# Side-chain mutations in an antibody Fv directed at a Vibrio endonuclease domain-containing protein

The site on this Vibrio endonuclease domain-containing protein mixes acidic and hydrophobic side chains along a loop and its flanking helices. A binder must cover the nonpolar patches without leaving nearby carboxylates short of water or hydrogen-bond partners. All structures and binding effects described here are a model's estimates, and none has been measured.

Target sequence: MRVLKAKELNEYRNELLKKQDYKCALCGLPLSEEDAVCDHDHSTGHCRGALHSMCNRVEGVVHGWLKGFKIAEVQWLVRLIQYWQADYSDNAIYPSHPNDMTKKFKRLSKTDMIELLNEIYPEMVLEQYTKSQLAKLYRDSWKSI

Starting Fv: VH: EVQLVESGGGLVQPGGSLRLSCAASGFTSGIIAVHWVRQAPGKGLEWVGWIDTYFGTTDYADSVKGRFTISADTSKNTAYLQMNSLRAEDTAVYYCARNQGGVAYWGQGTLVTVSS VL: DIQMTQSPSSLSASVGDRVTITCRASQDISNRLAWYQQKPGKAPKLLIYSASSLQSGVPSRFSGSGSGTDFTLTISSLQPEDFATYYCQQLKKFPVTFGQGTKVEIK

Modelled complex:
């Protein structure tokens, strides 16, 4: 184990990037030598990999937020992934969700509104309605759940 | 069990009137839209008209405009087809159709015969 | 009014055959097209809505395609229960109109 001199850092970073097949060690997407930064473990000092600048920053922020949790950081992250991946389809709909989805719906073209609503109201001649009327139909479709 | 039942068909003389009903049971929502569709003996399907109780609109095929009126009583979950000034060419089986949850339902039809 | 023209008017086929029925609209109806199956003495049954969306409970051997003016219903492997008359219907514009029907008969 040796400590790199400051002038050696870019060359070492490029060696890591080459070993990574010119992919970011964190996200796996393509990474050029020009865009790469060398990441290190702040507790041990070891270089870890060549990353995109944003991947490096986000990793640092996440690590910082998890510091001091009563549960171990890795365990909490595993639980977070499981939390995101669980099936909640038996749970109730959050009170603002129909209104939030209606706001997104209102940004659609009339054609896209009709296509979406045709799954709910296939028996209607939807083209005769205004976008405002279509948005009202969409909002009220949540009331029949 | 979700069901649509048409009723009110029968024999009527030309120029007469008849009122058909489309009663729904087992639907979890009230009436939003009902189509009336007819089929003359040995012929294809012909759209008669529609009621939308949500926005309060009706529309009709040209062959029945001015003679037929579609209405609904949402408290009874029932739609109606009032047929006036009946003609021999109105002889058909009359169906009602509506949707719940993306699933289309049709009644079994009621026969209307217009004959002297 | 939008006219819906089906082809063929009738066809004869054997169990296991691939059957194709076409429907042509007199003007652009986007994907606002439904397919119905009707057996003698019975009400029509919805098979396909929005040109290609399969109605719940309809076997996967039925499929729809097309947009604009030209539409197709396909039965990939004809079964004994599929001998019926098929109708297309447009719901883009009033008056709602049906095709004249296609009778599928046993060979």
């Amino acid at each position: 184990m040796r400590v790199l001199k400051a002038k050696e850092l870019n060359e070492y970073r490029n060696e890591l990037l080459k070993k990574q097949d010119y992919k970011c060690a964190l996200c796996g997407l393509p990474l050029s030598e020009e865009d790469a930064v060398c990441d290190h473990d702040h507790s041990t000092g070891h270089c870890r990999g060549a990353l995109h600048s944003m991947c490096n920053r986000v990793e640092g922020v996440v690590h910082g937020w998890l510091k001091g949790f009563k549960i171990a950081e890795v365990q909490w992250l595993v639980r977070l992934i499981q939390y995101w991946q669980a099936d909640y389809s038996d749970n109730a709909i959050y009170p603002s969700h129909p209104n939030d989805m209606t706001k997104k719906f209102k940004r659609l073209s009339k054609t896209d509104m009709i296509e979406l609503l045709n799954e709910i109201y296939p028996e209607m001649v939807l083209e005769q309605y205004t976008k405002s009327q279509l948005a009202k139909l969409y909002r009220d479709s949540w009331k029949s759940i | 069990e979700v069901q649509l039942v048409e009723s009110g068909g029968g024999l009527v003389q030309p120029g007469g009137s008849l009122r058909l009903s489309c009663a729904a049971s087992g639907f979890t929502s009230g009436i939003i839209a009902v189509h009336w569709v007819r089929q003359a003996p040995g012929k294809g399907l012909e759209w008669v008209g529609w009621i939308d109780t949500y926005f309060g609109t009706t529309d009709y095929a040209d062959s029945v405009k001015g003679r037929f009126t579609i209405s609904a009583d949402t408290s009874k979950n029932t739609a109606y087809l009032q047929m006036n000034s009946l003609r021999a060419e109105d002889t058909a089986v009359y169906y009602c159709a509506r949707n719940q949850g993306g699933v289309a339902y049709w009644g079994q039809g009621t026969l209307v015969t217009v004959s002297s | 009014d939008i006219q819906m023209t089906q082809s063929p008017s009738s066809l004869s086929a054997s169990v296991g055959d691939r059957v194709t029925i076409t429907c042509r609209a007199s003007q652009d109806i986007s994907n606002r097209l439904a397919w119905y199956q009707q057996k003698p003495g019975k009400a029509p049954k919805l098979l396909i809505y929005s040109a290609s969306s399969l109605q719940s409970g309809v076997p996967s051997r039925f499929s729809g395609s097309g947009s604009g003016t030209d539409f197709t219903l396909t039965i990939s492997s004809l079964q004994p229960e599929d001998f019926a008359t098929y109708y297309c219907q447009q719901l883009k514009k009033f008056p709602v109109t049906f095709g004249q029907g296609t009778k599928v008969e046993i060979k």

Numbering is sequential along each chain, rather than by an antibody scheme. Binder residues carry the label HC (heavy chain) or LC (light chain), and unlabelled residues belong to the target. Each design is made from, and compared with, the best one so far, called the template.

## Design 1: HC F55H and LC F94S

The variant carrying HC F55H and LC F94S is predicted to stabilize binding. HC His55, in CDR-H2, keeps the phenylalanine's contacts with Tyr129, Gln133 and Leu137 while offering a more polar ring. In CDR-L3, LC Phe94 lies against Val125 and Gln128, whereas serine only grazes Val125.

HC Trp50 now reaches Val125 and HC Thr57 hydrogen-bonds to Tyr129, although LC Ser53 loses its bond to Glu119. Removing bulk may let the Fv settle differently against the loop. Both mutations enter the template.

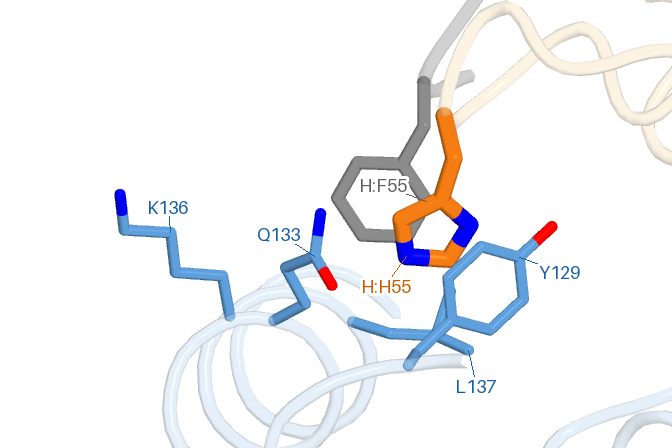
HC F55H beside Tyr129, Gln133, Lys136 and Leu137, with the old side chain gray, the new one orange and target residues blue. Throughout, dashed lines are the polar contacts of just the one model drawn; the text goes by what most predictions agree on, which may be fewer bonds.

## Design 2: HC H35R and LC R32K

HC H35R with LC R32K appears, in the model, to impair binding. In the template, HC His35 hydrogen-bonds to the Glu123 backbone, and LC Arg32 bonds to Asn118 and forms a salt bridge with Glu127. The variant cannot be placed reliably. Arginine may be too long for the histidine's position, and lysine offers fewer hydrogen-bonding directions than arginine. Neither mutation is kept.

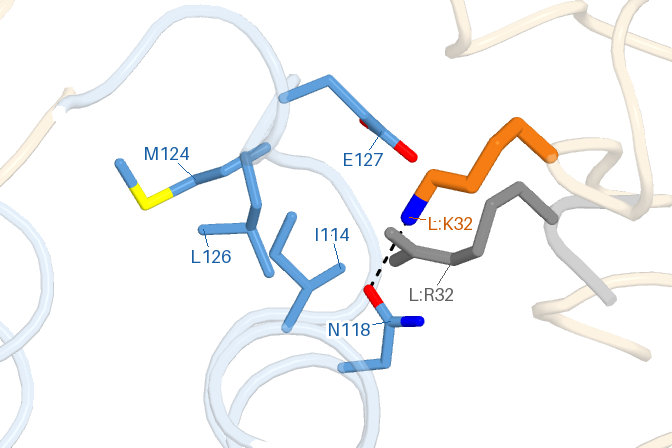
LC R32K with Ile114, Asn118, Met124, Leu126 and Glu127.

## Design 3: HC I32L and LC R32L

Were the binder to take on HC I32L and LC R32L, the expected result would be a large improvement in binding. Both mutations lie in the first CDR of their chain. HC Leu32 touches Tyr121 and Met124, as isoleucine does. LC Leu32 gives up arginine's hydrogen bond and salt bridge and rests against Ile114 and Asn118, plausibly covering this helix face without the cost of desolvating a charge.

HC Tyr54 gains hydrogen bonds to Lys136 and the Leu137 backbone, and LC Asn31 meets Glu115. HC Asn99 loses contact with Pro122, and LC Tyr49 loses its bond to Glu119. The credit cannot be divided between the mutations, and both join the template.

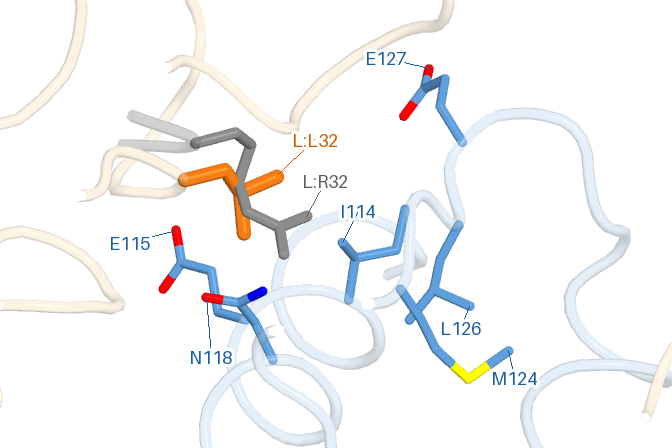
LC R32L with Ile114, Glu115, Asn118, Met124, Leu126 and Glu127.

## Design 4: HC Y54I and HC H55W

Per the model, HC Y54I with HC H55W probably impairs recognition severely. HC Tyr54 lies against Leu137 and Asp140 and hydrogen-bonds to Lys136, Asp140 and the backbone of Lys136 and Leu137. Isoleucine merely brushes Leu137. HC Trp55 adds Leu137 to histidine's contacts with Tyr129 and Gln133, but this extra coverage seemingly cannot replace the tyrosine's network. The template stands.

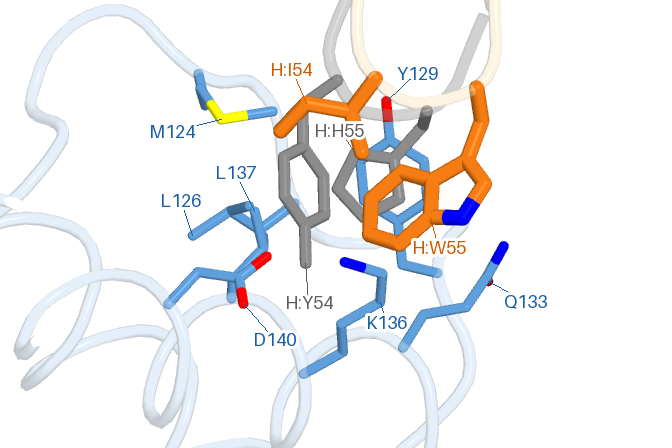
HC Y54I and HC H55W among Met124, Tyr129, Gln133, Lys136, Leu137 and Asp140.

## Design 5: HC Y54F and HC H55Y

If HC Y54F with HC H55Y is tested, it is expected to come out behind the template. HC Phe54 covers Lys136, Leu137 and Asp140 but makes none of tyrosine's hydrogen bonds. HC Tyr55 keeps histidine's contacts and adds a bond to the Gln133 backbone. The decline is smaller than in design 4, suggesting that both ring and hydroxyl matter at HC 54, although its neighbor changes each time. The pair is discarded.

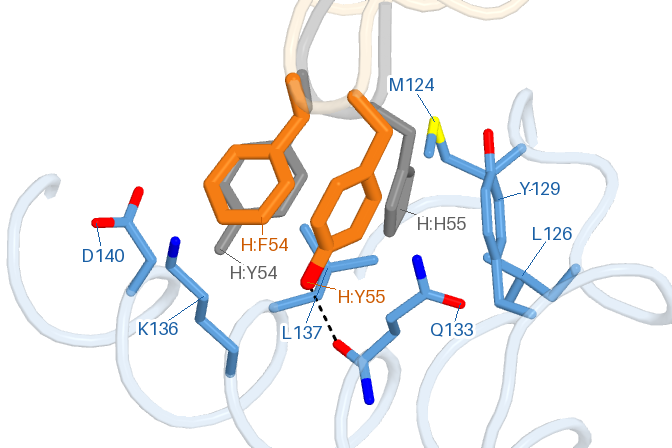
HC Y54F and HC H55Y among Met124, Tyr129, Gln133, Lys136, Leu137 and Asp140.

## Design 6: HC H55F and LC S94L

A binder with HC H55F and LC S94L is computed to be comparable to the template. HC Phe55 extends histidine's contacts to Met124 and Leu137, and LC Leu94 meets Val125 more fully than serine does. The added nonpolar contact brings no net predicted gain, for reasons the contacts do not reveal. HC His55 and LC Ser94 stay.

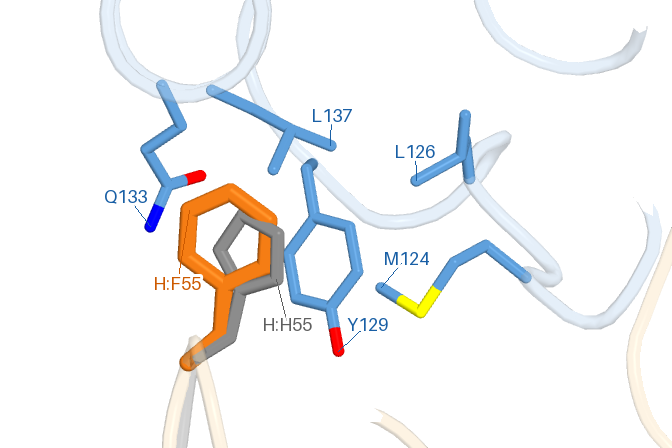
HC H55F with Met124, Leu126, Tyr129, Gln133 and Leu137.

## Design 7: LC Y49K and LC K93R

For LC Y49K with LC K93R, the predicted effect on binding is neutral. The framework residue LC Tyr49 lies over Glu119 and Pro122. Lysine retains the proline contact and hydrogen-bonds to the Glu119 backbone. LC Arg93 turns lysine's simple contact with Glu127 into a salt bridge.

LC Ser50 gains a bond to Glu119 and HC Asn99 regains Pro122, while LC Leu91 loses Val125. The new polar interactions may only repay the water they displace. The template is unchanged.

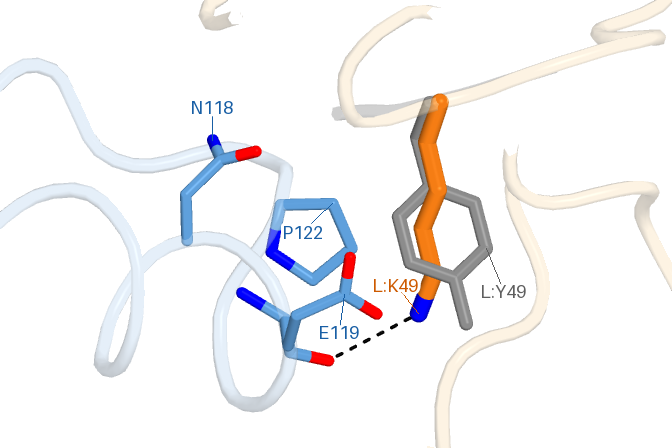
LC Y49K beside Asn118, Glu119 and Pro122.

## Design 8: LC L32F and LC Y49Q

LC L32F with LC Y49Q appears to impair predicted binding severely, and no dependable arrangement of the complex emerges. Phenylalanine may be too bulky where LC Leu32 meets Ile114 and Asn118, while glutamine removes the ring of LC Tyr49 from Glu119 and Pro122. Design 7 tolerates losing that ring, so its absence is not a sufficient explanation. Neither mutation is retained.

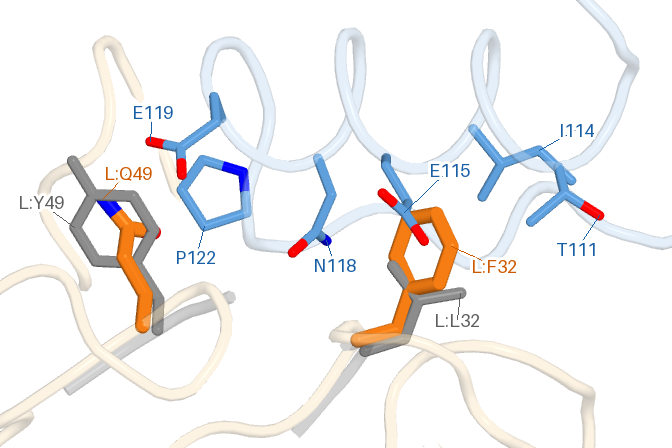
LC L32F and LC Y49Q overlaid on the template's pose, near Ile114, Glu115, Asn118, Glu119 and Pro122.

## Design 9: LC S50M and LC S94G

Were the binder to acquire LC S50M and LC S94G, a large loss of binding would be expected. LC Ser50, in CDR-L2, hydrogen-bonds to Asn118, a role that the long, nonpolar methionine is poorly suited to fill. Glycine removes the faint contact of LC Ser94 with Val125 and may loosen CDR-L3. The variant's position on the target is uncertain, and both serines remain.

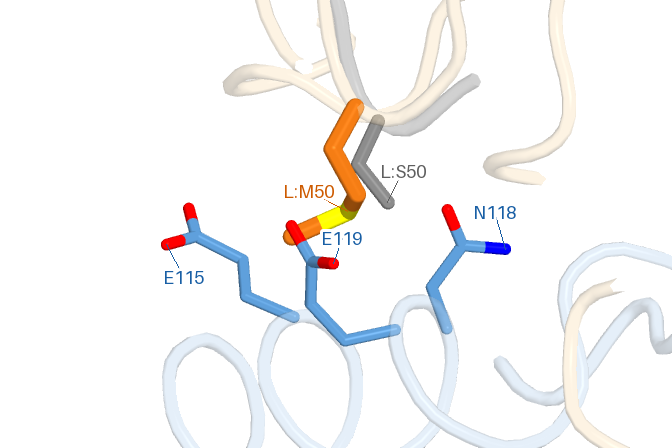
LC S50M overlaid on the template's pose, beside Glu115, Asn118 and Glu119.

## Design 10: HC W50F and LC Y49I

According to the model, HC W50F with LC Y49I probably weakens recognition greatly. HC Trp50 spans Met124 and Val125 in the target loop, which a smaller ring may cover incompletely. At LC 49, branched isoleucine replaces the flat tyrosine over Glu119 and Pro122. No trustworthy structure is available to distinguish these effects, and the pair is dropped.

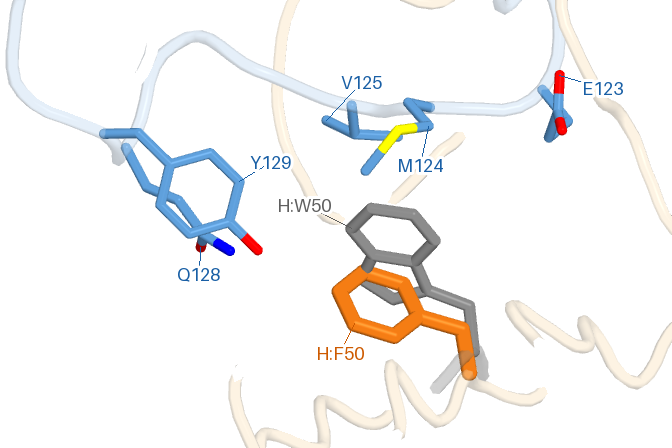
HC W50F overlaid on the template's pose, with Glu123, Met124, Val125, Gln128 and Tyr129.

## Design 11: HC W50T and LC K92Y

On testing, HC W50T with LC K92Y is predicted to fall far behind the template. Threonine offers much less surface than tryptophan to Met124 and Val125, and tyrosine cannot reproduce the salt bridge from LC Lys92 to Glu127. Either loss could explain why the model finds no clear binding mode. The template is retained.

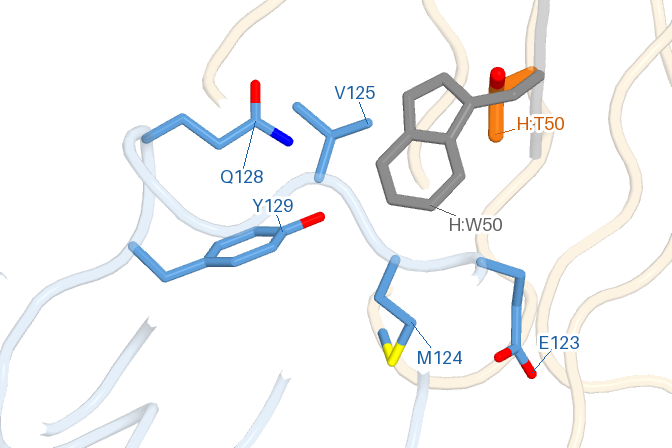
HC W50T overlaid on the template's pose, with Glu123, Met124, Val125, Gln128 and Tyr129.

## Design 12: HC D52N and LC Y49H

A binder bearing HC D52N and LC Y49H is computed to be much weaker than the template. HC Asp52 hydrogen-bonds to Tyr129, and neutral asparagine would generally be a poorer acceptor for a phenolic hydroxyl. Histidine at LC 49 offers Glu119 and Pro122 a smaller ring. Both changes are modest, and without a reliable complex the size of the decline is unexplained. Neither is adopted.

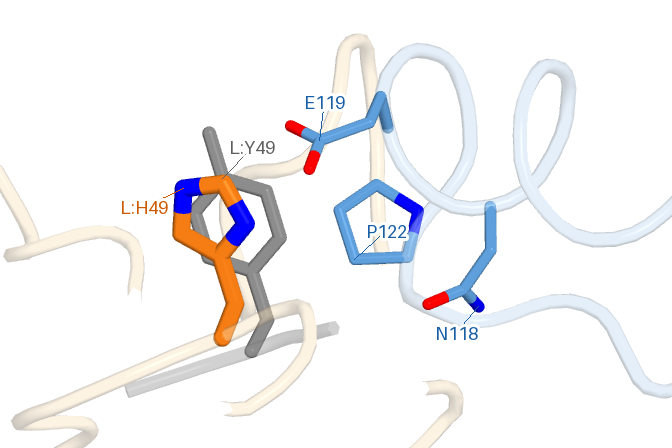
LC Y49H overlaid on the template's pose, beside Asn118, Glu119 and Pro122.

## Design 13: HC H55F and LC K92Y

The combination of HC H55F and LC K92Y is predicted to be strongly destabilizing for binding, and its placement is unresolved. Phenylalanine replaces the histidine beside Tyr129 and Gln133, a change tolerated in design 6. Suspicion therefore falls on the loss of the salt bridge between LC Lys92 and Glu127, as also occurs in design 11, though LC K92Y is never tested alone. The template stands.

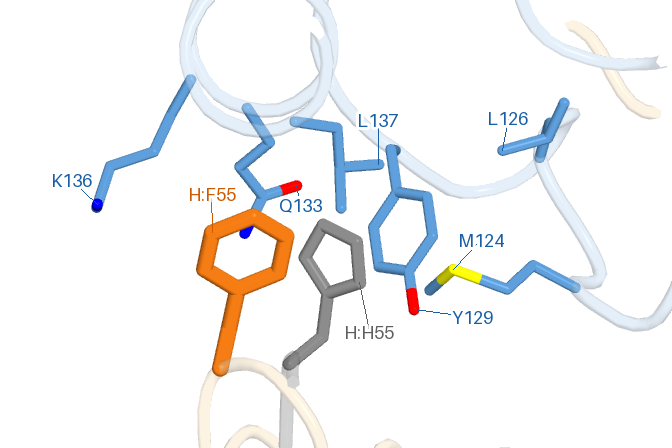
HC H55F with Met124, Leu126, Tyr129, Gln133, Lys136 and Leu137.

## Design 14: HC N99Q and LC L32R

HC N99Q with LC L32R appears to impair modelled binding greatly. In CDR-H3, HC Gln99 adds Pro122 to asparagine's contact with Glu123. LC Arg32 hydrogen-bonds to Asn118 and the backbone of Pro122 and Met124, but gives up leucine's contact with Ile114 and does not recover its earlier salt bridge.

HC Tyr54 loses its bond to the Lys136 side chain, LC Asn31 leaves Glu115, and LC Tyr49 leaves Glu119. Read with design 3, this suggests a preference for leucine at LC 32, although the glutamine may contribute. Both mutations are set aside.

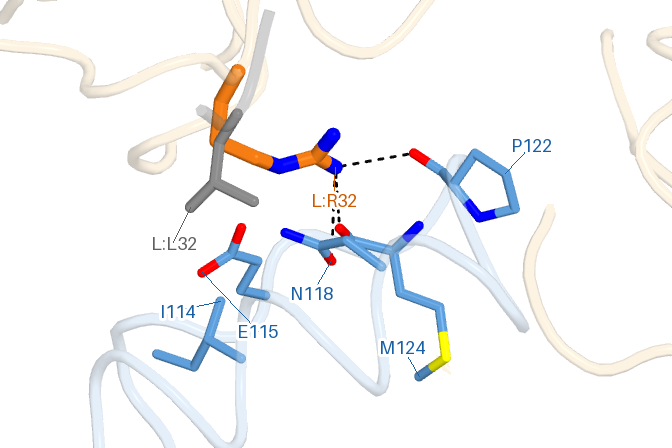
LC L32R with Ile114, Glu115, Asn118, Pro122 and Met124.

## Design 15: HC Y54H and LC S50Y

Were HC Y54H and LC S50Y introduced, the predicted result would be a large loss of binding. Histidine is probably too short to reproduce the bonds of HC Tyr54 around Lys136, Leu137 and Asp140. Tyrosine at LC 50 keeps a hydroxyl but carries it much farther out than the serine that bonds to Asn118. The model cannot settle on a complex, and the template is kept.

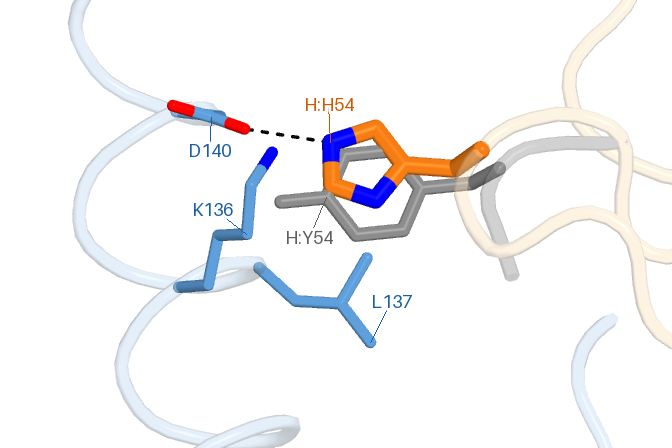
HC Y54H beside Lys136, Leu137 and Asp140.

## Design 16: HC H55F and LC S94F

Per the model, HC H55F with LC S94F probably impairs recognition severely, leaving no credible binding geometry. The mutations restore the starting phenylalanines, one facing Tyr129 and Gln133 and the other near Val125. This design differs from design 6 only in having phenylalanine rather than leucine at LC 94, which implicates that ring, perhaps through crowding. The starting Fv accommodates both rings, so the effect seems to depend on the surrounding sequence. Neither reversion is kept.

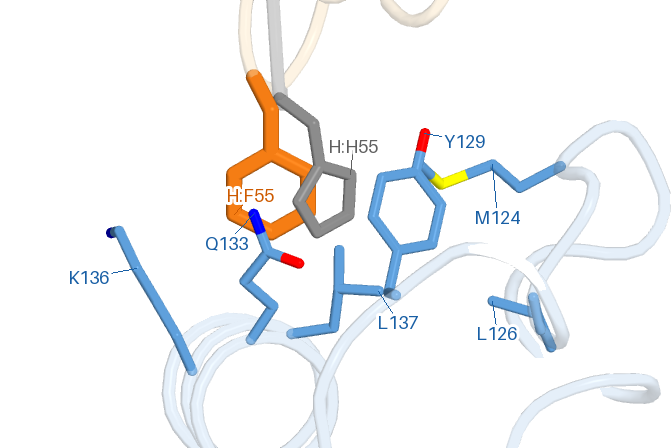
HC H55F with Met124, Leu126, Tyr129, Gln133, Lys136 and Leu137.

## The resulting Fv

Design 3 is the best overall and carries HC I32L, HC F55H, LC R32L and LC F94S. Its predicted binding is far better than that of the starting Fv, with moderate confidence in the modelled interface.

Final Fv: VH: EVQLVESGGGLVQPGGSLRLSCAASGFTSGILAVHWVRQAPGKGLEWVGWIDTYHGTTDYADSVKGRFTISADTSKNTAYLQMNSLRAEDTAVYYCARNQGGVAYWGQGTLVTVSS VL: DIQMTQSPSSLSASVGDRVTITCRASQDISNLLAWYQQKPGKAPKLLIYSASSLQSGVPSRFSGSGSGTDFTLTISSLQPEDFATYYCQQLKKSPVTFGQGTKVEIK

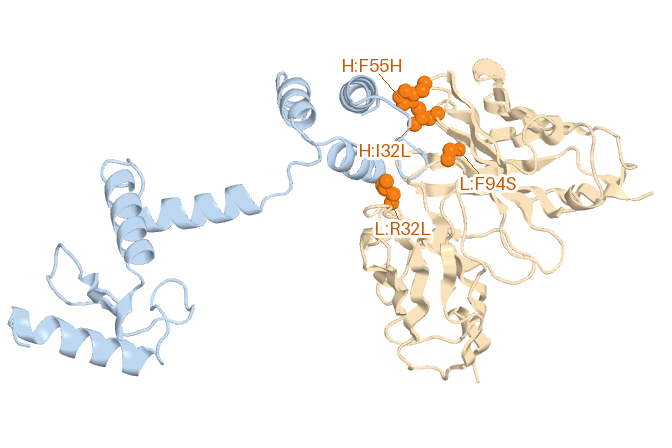
The whole final complex, with the target pale blue, the binder pale orange and side chains that differ from the start as orange spheres.

## What the target asks of a binder

Because every design changes two residues, most preferences are inferences. The predictions favor nonpolar cover at HC Leu32 for Tyr121 and Met124, at HC Trp50 for Met124 and Val125, at LC Leu91 for Glu123 and Val125, and at LC Leu32 for Ile114 and Asn118.

They also favor precisely placed polar groups. HC Tyr54 supplies a ring and hydroxyl to Lys136, Leu137 and Asp140. HC Asp52 and HC Thr57 bond to Tyr129, HC His35 to the Glu123 backbone, and the small LC Ser50 to Asn118, while LC Lys92 pairs with Glu127.

There is some latitude: in particular pairings, the model accepts histidine or phenylalanine at HC 55, serine or leucine at LC 94, and tyrosine or lysine at LC 49. The predictions argue against shrinking HC Trp50, removing the hydroxyl of HC Tyr54 or the charge of LC Lys92, enlarging LC Ser50, and placing phenylalanine at LC 94 or a charged or aromatic side chain at LC 32. Extra contacts or positive charge alone do not assure better predicted binding at this acidic site.